Target, a cytidyltransferase-like domain-containing protein: MMNPLERLNALPEEITRTFHSDFLFLIGPDNIQHFPVRHWTHEQKLQELTKRFDHSLMVTTWQEHEVIYSPELPVFALIPKNINKK

Starting nanobody, numbered sequentially along its chain: QVKLQQSGGGLVQPGGSLRLSCAASESISGKTARGWYRQAPGNQRELVATITSGGRITYADSVKGRFTISRDNAKNTVYLQMNNLEPGDTAVYYCNLEVYYSVFSSDDYWGQGTQVTVSS

A model of the two together, with the target as the first chain:
Amino acid sequence: MMNPLERLNALPEEITRTFHSDFLFLIGPDNIQHFPVRHWTHEQKLQELTKRFDHSLMVTTWQEHEVIYSPELPVFALIPKNINKK
Amino acid sequence: QVKLQQSGGGLVQPGGSLRLSCAASESISGKTARGWYRQAPGNQRELVATITSGGRITYADSVKGRFTISRDNAKNTVYLQMNNLEPGDTAVYYCNLEVYYSVFSSDDYWGQGTQVTVSS
Repeated sequence: MMNPLERLNALPEEITRTFHSDFLFLIGPDNIQHFPVRHWTHEQKLQELTKRFDHSLMVTTWQEHEVIYSPELPVFALIPKNINKK
Repeated sequence: QVKLQQSGGGLVQPGGSLRLSCAASESISGKTARGWYRQAPGNQRELVATITSGGRITYADSVKGRFTISRDNAKNTVYLQMNNLEPGDTAVYYCNLEVYYSVFSSDDYWGQGTQVTVSS
């Protein structure tokens, strides 16, 4: 069973510093990709993840960021929150 | 080389109904999503409805309760039933097929587009 919080806690800080609300991150065991979502609503983000995962989705939080995953998949998503300020 | 052929569309009065169809030229196996998008002049293209190969359906909030996506796998076809149409539904509607090789990557296929105009 995949645990996204354990995987996120193991990431180097130089990677986690890049989490910015303009992007949605897809985090696999050997790959991290991101794509721009600056003007997407939360609904649009969930719709995209539903298409890509095609599994029941669970939600949790890591350091104020929303994390969306399925226990059956090795890839999860991170949606950064409260990031931008000046 | 999958081709998507759309049919349906046209001019309808407010409150009317239309049904859009999108036939794929061949059966598509694996993890996929099929759906409908629309684009009105001056706007970005927006998702209207999707259905995944696993049967998960999404709708844009603006069409919930009025539009229904469905599929007929024997005909490789998806449908969009549009009821209680409003002038704000006026747009070019595109059907889409995404074929996923992983969560990270897919190939996209698009239909040719069809105009839907809701006007008295």

No binder here has been made or assayed; all structures and outcomes are computed.

## Step 1: positions 31, 54, 59

Logged p.Lys31Thr, p.Gly54Asp and p.Tyr59Trp. Predicted affinity: worsened against the parent, the best design so far.

The parent's CDR1 Lys31 hydrogen-bonds to the backbone of target Arg52, while CDR2 Gly54 and Tyr59 bond through their backbones to target Asp54 and Gln47. The variant cannot be placed reliably. Its new aspartate may repel target Asp54, but no swap is isolated.

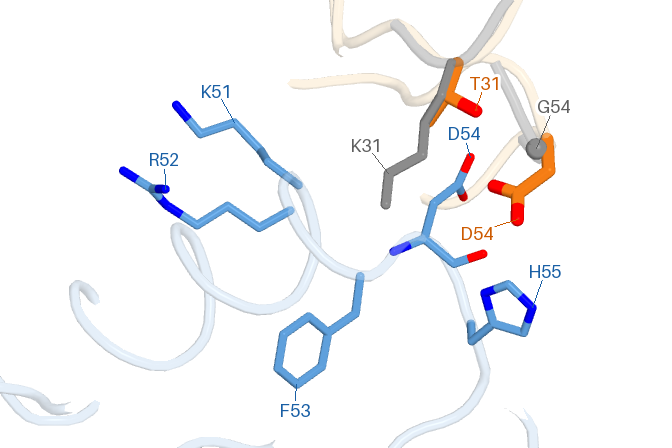
p.Lys31Thr and p.Gly54Asp overlaid on the parent's pose, with old side chains gray, new ones orange, and target residues, including Arg52 and Asp54, blue. Each close-up shows one of several predicted models, with close polar atoms joined by dashes; a bond that most other predictions lack is treated as absent in the text.

## Step 2: positions 33, 98

p.Ala33Tyr and p.Glu98Trp on the binder: predicted binding down versus the parent.

Both original residues meet Lys51 on a target helix, CDR1 Ala33 by packing and CDR3 Glu98 by a salt bridge. The new pose is uncertain, but tryptophan cannot pair charges, and two large rings may crowd the lysine.

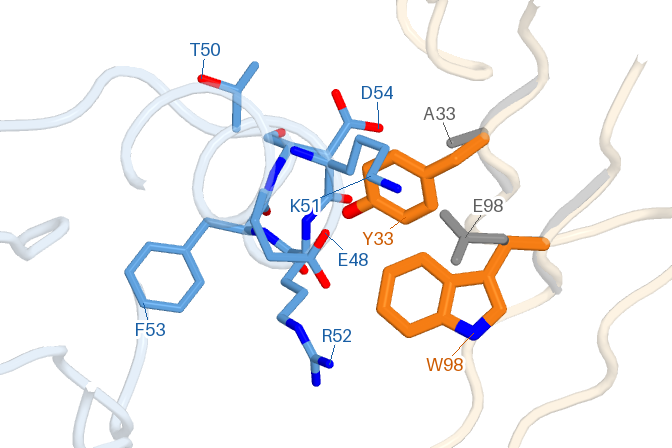
p.Glu98Trp and p.Ala33Tyr overlaid on the parent's pose, near target Glu48 and Lys51.

## Step 3: positions 31, 54

Once p.Lys31Arg and p.Gly54Arg are made, the binder is expected to grip about as tightly as the parent.

Arg31 keeps the bond to target Arg52 and trades contact with Phe53 for Asp54. Binder Arg54 adds a hydrogen bond and packing along the target's Asp54–His55 loop. These contacts bring no evident benefit, and the parent stays.

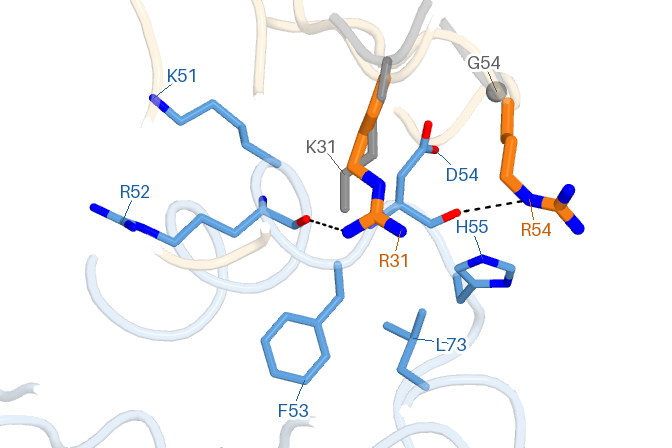
p.Lys31Arg and p.Gly54Arg beside target Arg52, Phe53, Asp54 and His55.

## Step 4: positions 50, 100

Seemingly, the p.Thr50Ser and p.Tyr100Asn variant has lower modelled affinity than the parent.

CDR2 Thr50 originally rests against target Lys51, and CDR3 Tyr100 against Lys51 and Arg52. Smaller residues probably cover these long side chains less well, though no dependable pose shows it.

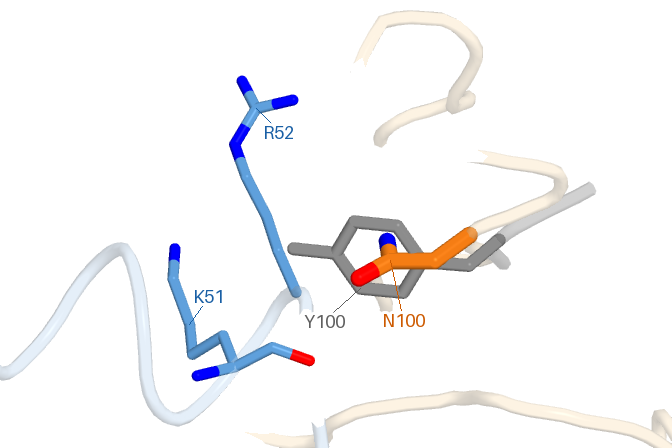
p.Tyr100Asn overlaid on the parent's pose, beside target Lys51 and Arg52.

## Step 5: positions 31, 58, 103

One would expect the p.Lys31Arg, p.Thr58Ser and p.Val103Ile variant to bind more tightly than the parent.

In CDR3, Ile103 keeps valine's backbone bond to target Arg52 and its contacts with Phe53 and Val75, while leaving Leu26 and settling against Arg52. Binder Arg31 retains its hydrogen bond but loses target Phe53, and CDR2 Ser58 only grazes target Gln47 and Thr50. Isoleucine's extra carbon may fill the hydrophobic patch better, though credit cannot be divided. All three swaps carry forward.

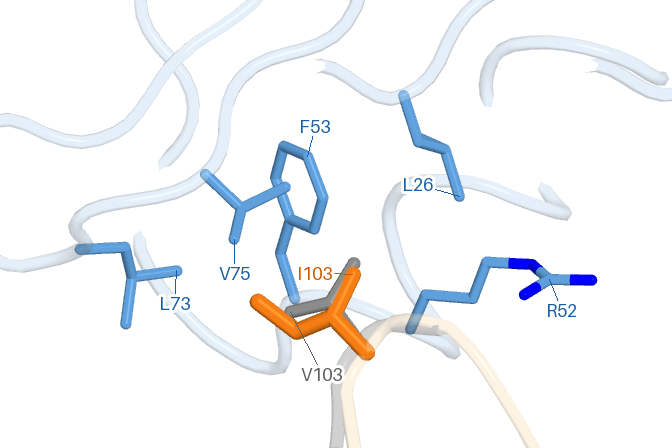
p.Val103Ile among target Leu26, Arg52, Phe53 and Val75.

## Step 6: positions 103, 104

Modeling suggests that, upon p.Ile103Val and p.Phe104His, the binder loses affinity.

The parent's CDR3 Phe104 lies against target Leu26, Asn31, Gln33 and Val75. Shortening residue 103 while making the neighbouring ring more polar plausibly weakens hydrophobic packing, but the new contacts are unresolved.

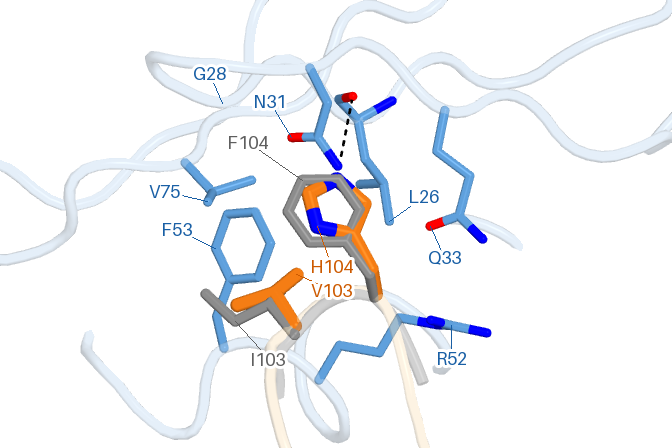
p.Phe104His and p.Ile103Val near target Leu26, Gln33, Phe53 and Val75.

## Step 7: positions 50, 59, 104

Logged p.Thr50Ile, p.Tyr59Ala and p.Phe104Val. Computed affinity: worsened.

No trustworthy complex emerges. Valine may be too short to span target Leu26 and Val75 as phenylalanine does, although the CDR2 swaps beside target Lys51 and Gln47 could also contribute.

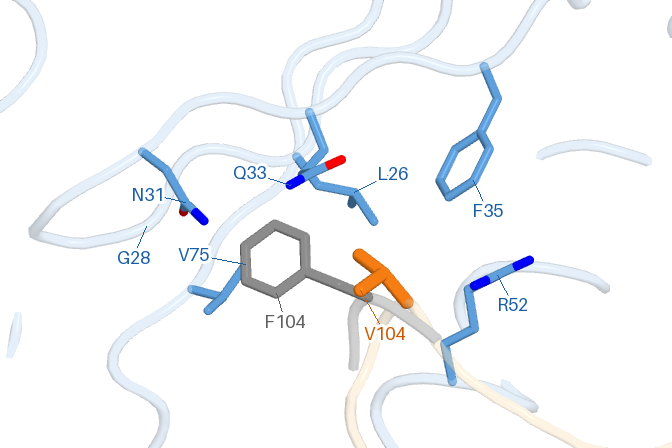
p.Phe104Val near target Leu26, Asn31, Gln33 and Val75.

## Step 8: positions 54, 58

p.Gly54His and p.Ser58Asn on the binder: modelled binding down versus the parent.

The parent's Gly54 bonds through its backbone to target Asp54, and Ser58 skims the target helix. The variant's placement is unclear and the loss unexplained. Bulk at binder position 54 is a weak explanation, since step 3 tolerates arginine.

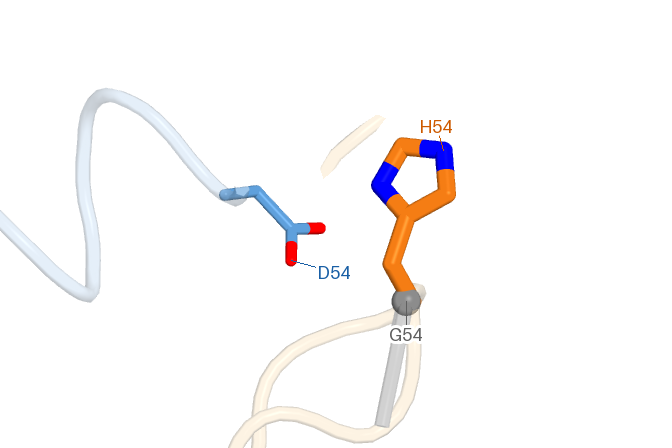
p.Gly54His beside target Asp54.

## Step 9: positions 58, 104

Once p.Ser58Gly and p.Phe104Ser are made, the binder is predicted to grip more loosely than the parent.

Gly58 only brushes target Gln47. Ser104 gains a hydrogen bond to target Gln33 but gives up the ring's packing, and the polar bond apparently cannot replace that buried surface.

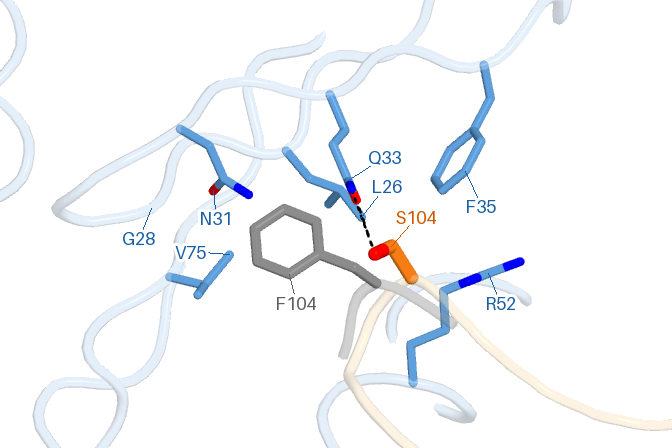
p.Phe104Ser near target Leu26, Asn31, Gln33 and Val75.

## Step 10: positions 31, 100

Seemingly, the p.Arg31Trp and p.Tyr100Asp variant's predicted affinity is far lower than the parent's.

Without a credible pose, the reasons are tentative. Rigid tryptophan may miss Arg31's bond to the backbone of target Arg52. Aspartate could attract target Lys51 and Arg52, but it removes the ring covering them and may repel target Glu48.

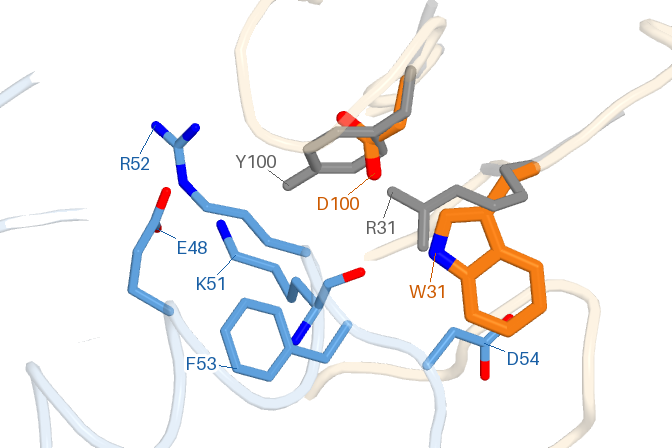
p.Tyr100Asp and p.Arg31Trp overlaid on the parent's pose, near target Glu48, Lys51 and Arg52.

## Step 11: positions 31, 100

One would expect the p.Arg31Leu and p.Tyr100Phe variant to bind far more weakly than the parent.

Leucine's side chain cannot donate a hydrogen bond to target Arg52, whereas phenylalanine preserves the ring that meets target Lys51 and Arg52. Chemistry points toward position 31, though the variant's geometry is undetermined.

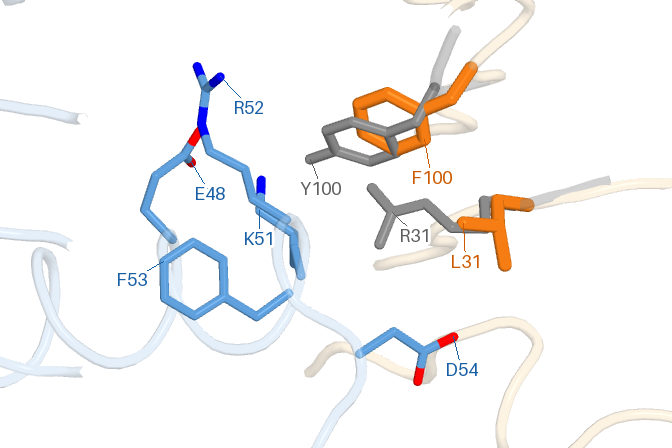
p.Tyr100Phe and p.Arg31Leu overlaid on the parent's pose, near target Lys51, Arg52 and Phe53.

## Step 12: positions 59, 100

Modeling suggests that, upon p.Tyr59Ile and p.Tyr100Phe, the binder gains affinity.

Phe100 still covers target Lys51 and Arg52, so the hydroxyl seems dispensable, which adds to the suspicion on Leu31 in step 11. Ile59 loses the backbone bond to target Gln47 and only skims it and Glu43. The contacts do not explain the gain. Both swaps join the parent.

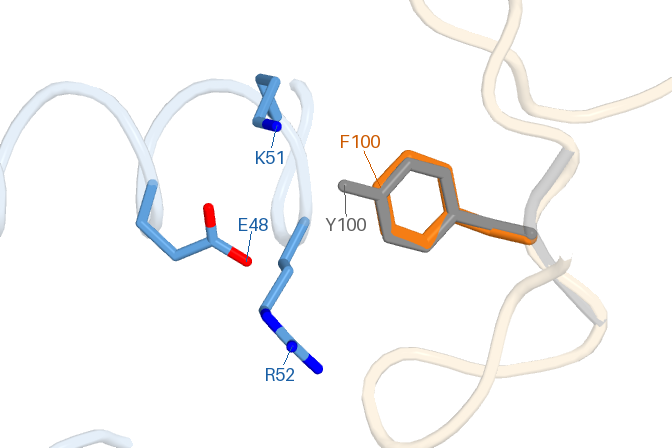
p.Tyr100Phe beside target Glu48, Lys51 and Arg52.

## Step 13: positions 52, 103

Logged p.Thr52Ile and p.Ile103Val. Predicted affinity: greatly worsened.

In CDR2, Ile52 loses threonine's hydrogen bond and packing with target Asp54, and hardly reaches target Thr50 and Lys51. Binder Gly54 and Arg56 also lose contacts with the Asp54–His55 loop. Val103 gives up the packing that Ile103 now makes with target Arg52 and Leu73. Losses in both regions may add up.

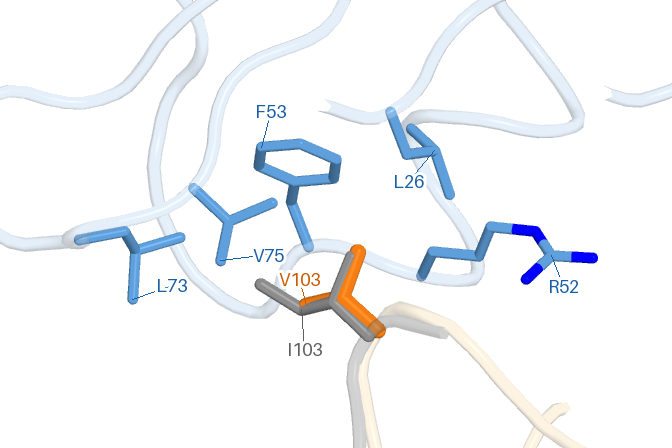
p.Ile103Val among target Arg52, Phe53, Leu73 and Val75.

## Step 14: positions 52, 58

p.Thr52Ile and p.Ser58Ile on the binder: predicted binding up versus the parent.

Where serine meets only target Gln47, Ile58 spans Gln47, Thr50 and Lys51 along the helix. Ile52 rests against target Asp54, which loses its hydrogen bonds from binder positions 52, 53 and 54 but trades packing with binder Arg56 for a salt bridge. Binder Arg31 adds a bond to the backbone of target Lys51. Broader packing and the charge pair may outweigh the losses, and Ile52's value appears to depend on context. Both swaps carry forward.

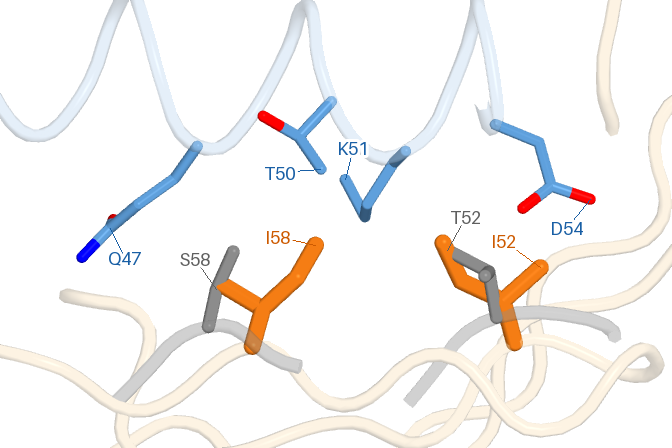
p.Thr52Ile and p.Ser58Ile beside target Gln47, Thr50, Lys51 and Asp54.

## Step 15: positions 58, 98

Once p.Ile58Thr and p.Glu98Asp are made, the binder is expected to grip far more loosely than the parent.

Threonine likely covers less of the target helix, and aspartate may be too short to keep Glu98's salt bridge to target Lys51. The pose is too uncertain to confirm either.

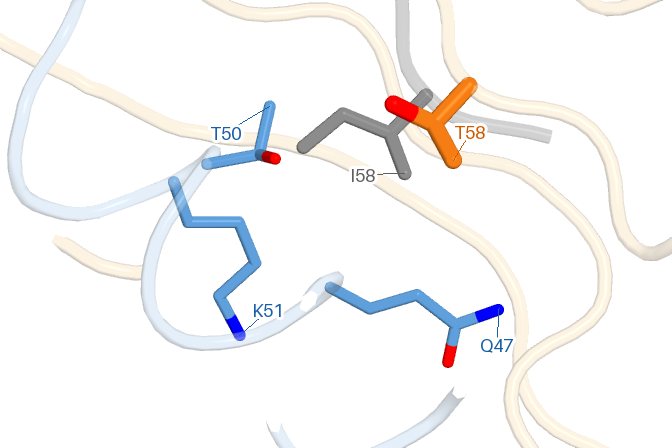
p.Ile58Thr beside target Gln47, Thr50 and Lys51.

## Step 16: positions 31, 50

Seemingly, the p.Arg31Val and p.Thr50Ile variant's computed affinity is far below the parent's.

Valine cannot reproduce Arg31's bonds to the backbone of target Lys51 and Arg52, and binder Ile50 may crowd that lysine. With no reliable placement, either could be responsible.

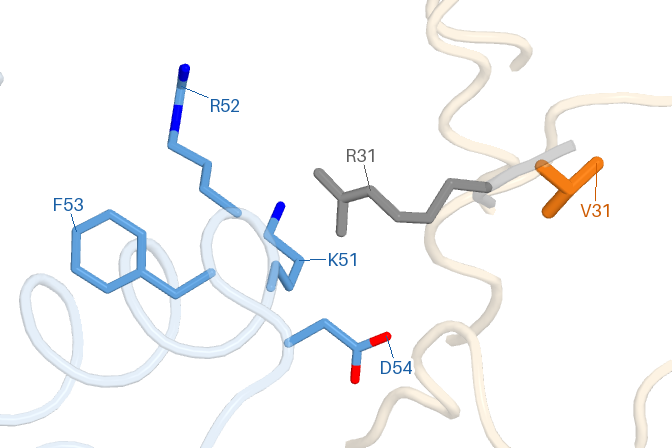
p.Arg31Val overlaid on the parent's pose, near target Lys51 and Arg52.

## What this target wants

The best design comes from step 14: QVKLQQSGGGLVQPGGSLRLSCAASESISGRTARGWYRQAPGNQRELVATIISGGRIIIADSVKGRFTISRDNAKNTVYLQMNNLEPGDTAVYYCNLEVFYSIFSSDDYWGQGTQVTVSS

It carries p.Lys31Arg, p.Thr52Ile, p.Thr58Ile, p.Tyr59Ile, p.Tyr100Phe and p.Val103Ile. Its predicted binding is far better than the starting design's, with moderate confidence in the interface.

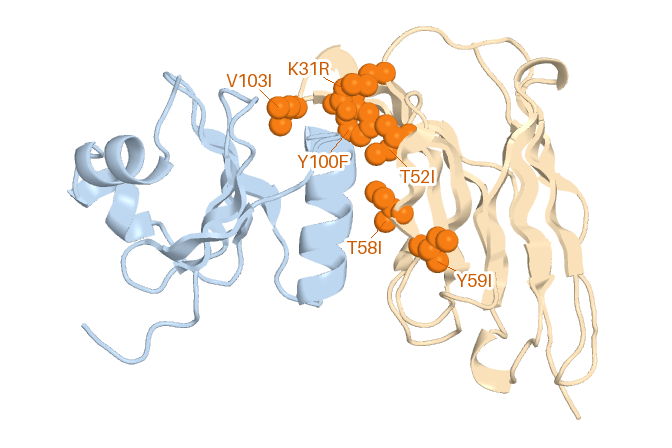
The final complex, with the target pale blue, the binder pale orange, and side chains that differ from the start as orange spheres.

The predictions favor a binder that surrounds target Lys51 and Arg52: a long, basic hydrogen-bond donor at 31, glutamate at 98, an aromatic ring at 100 and isoleucine at 58, supported by binder Thr50 and framework Tyr37. Isoleucine at 103 and phenylalanine at 104 suit the hydrophobic patch of target Leu26, Phe53, Leu73 and Val75. Binder Arg56 and Ile52 meet target Asp54, although Ile52 is favored only alongside Ile58.

The predictions disfavor variants with uncharged residues at 31, replacements at 50 or 98, small polar residues at 100, or smaller or more polar residues at 103 and 104. Extra polar contacts alone promise little. Every step combines swaps, so each preference remains an inference.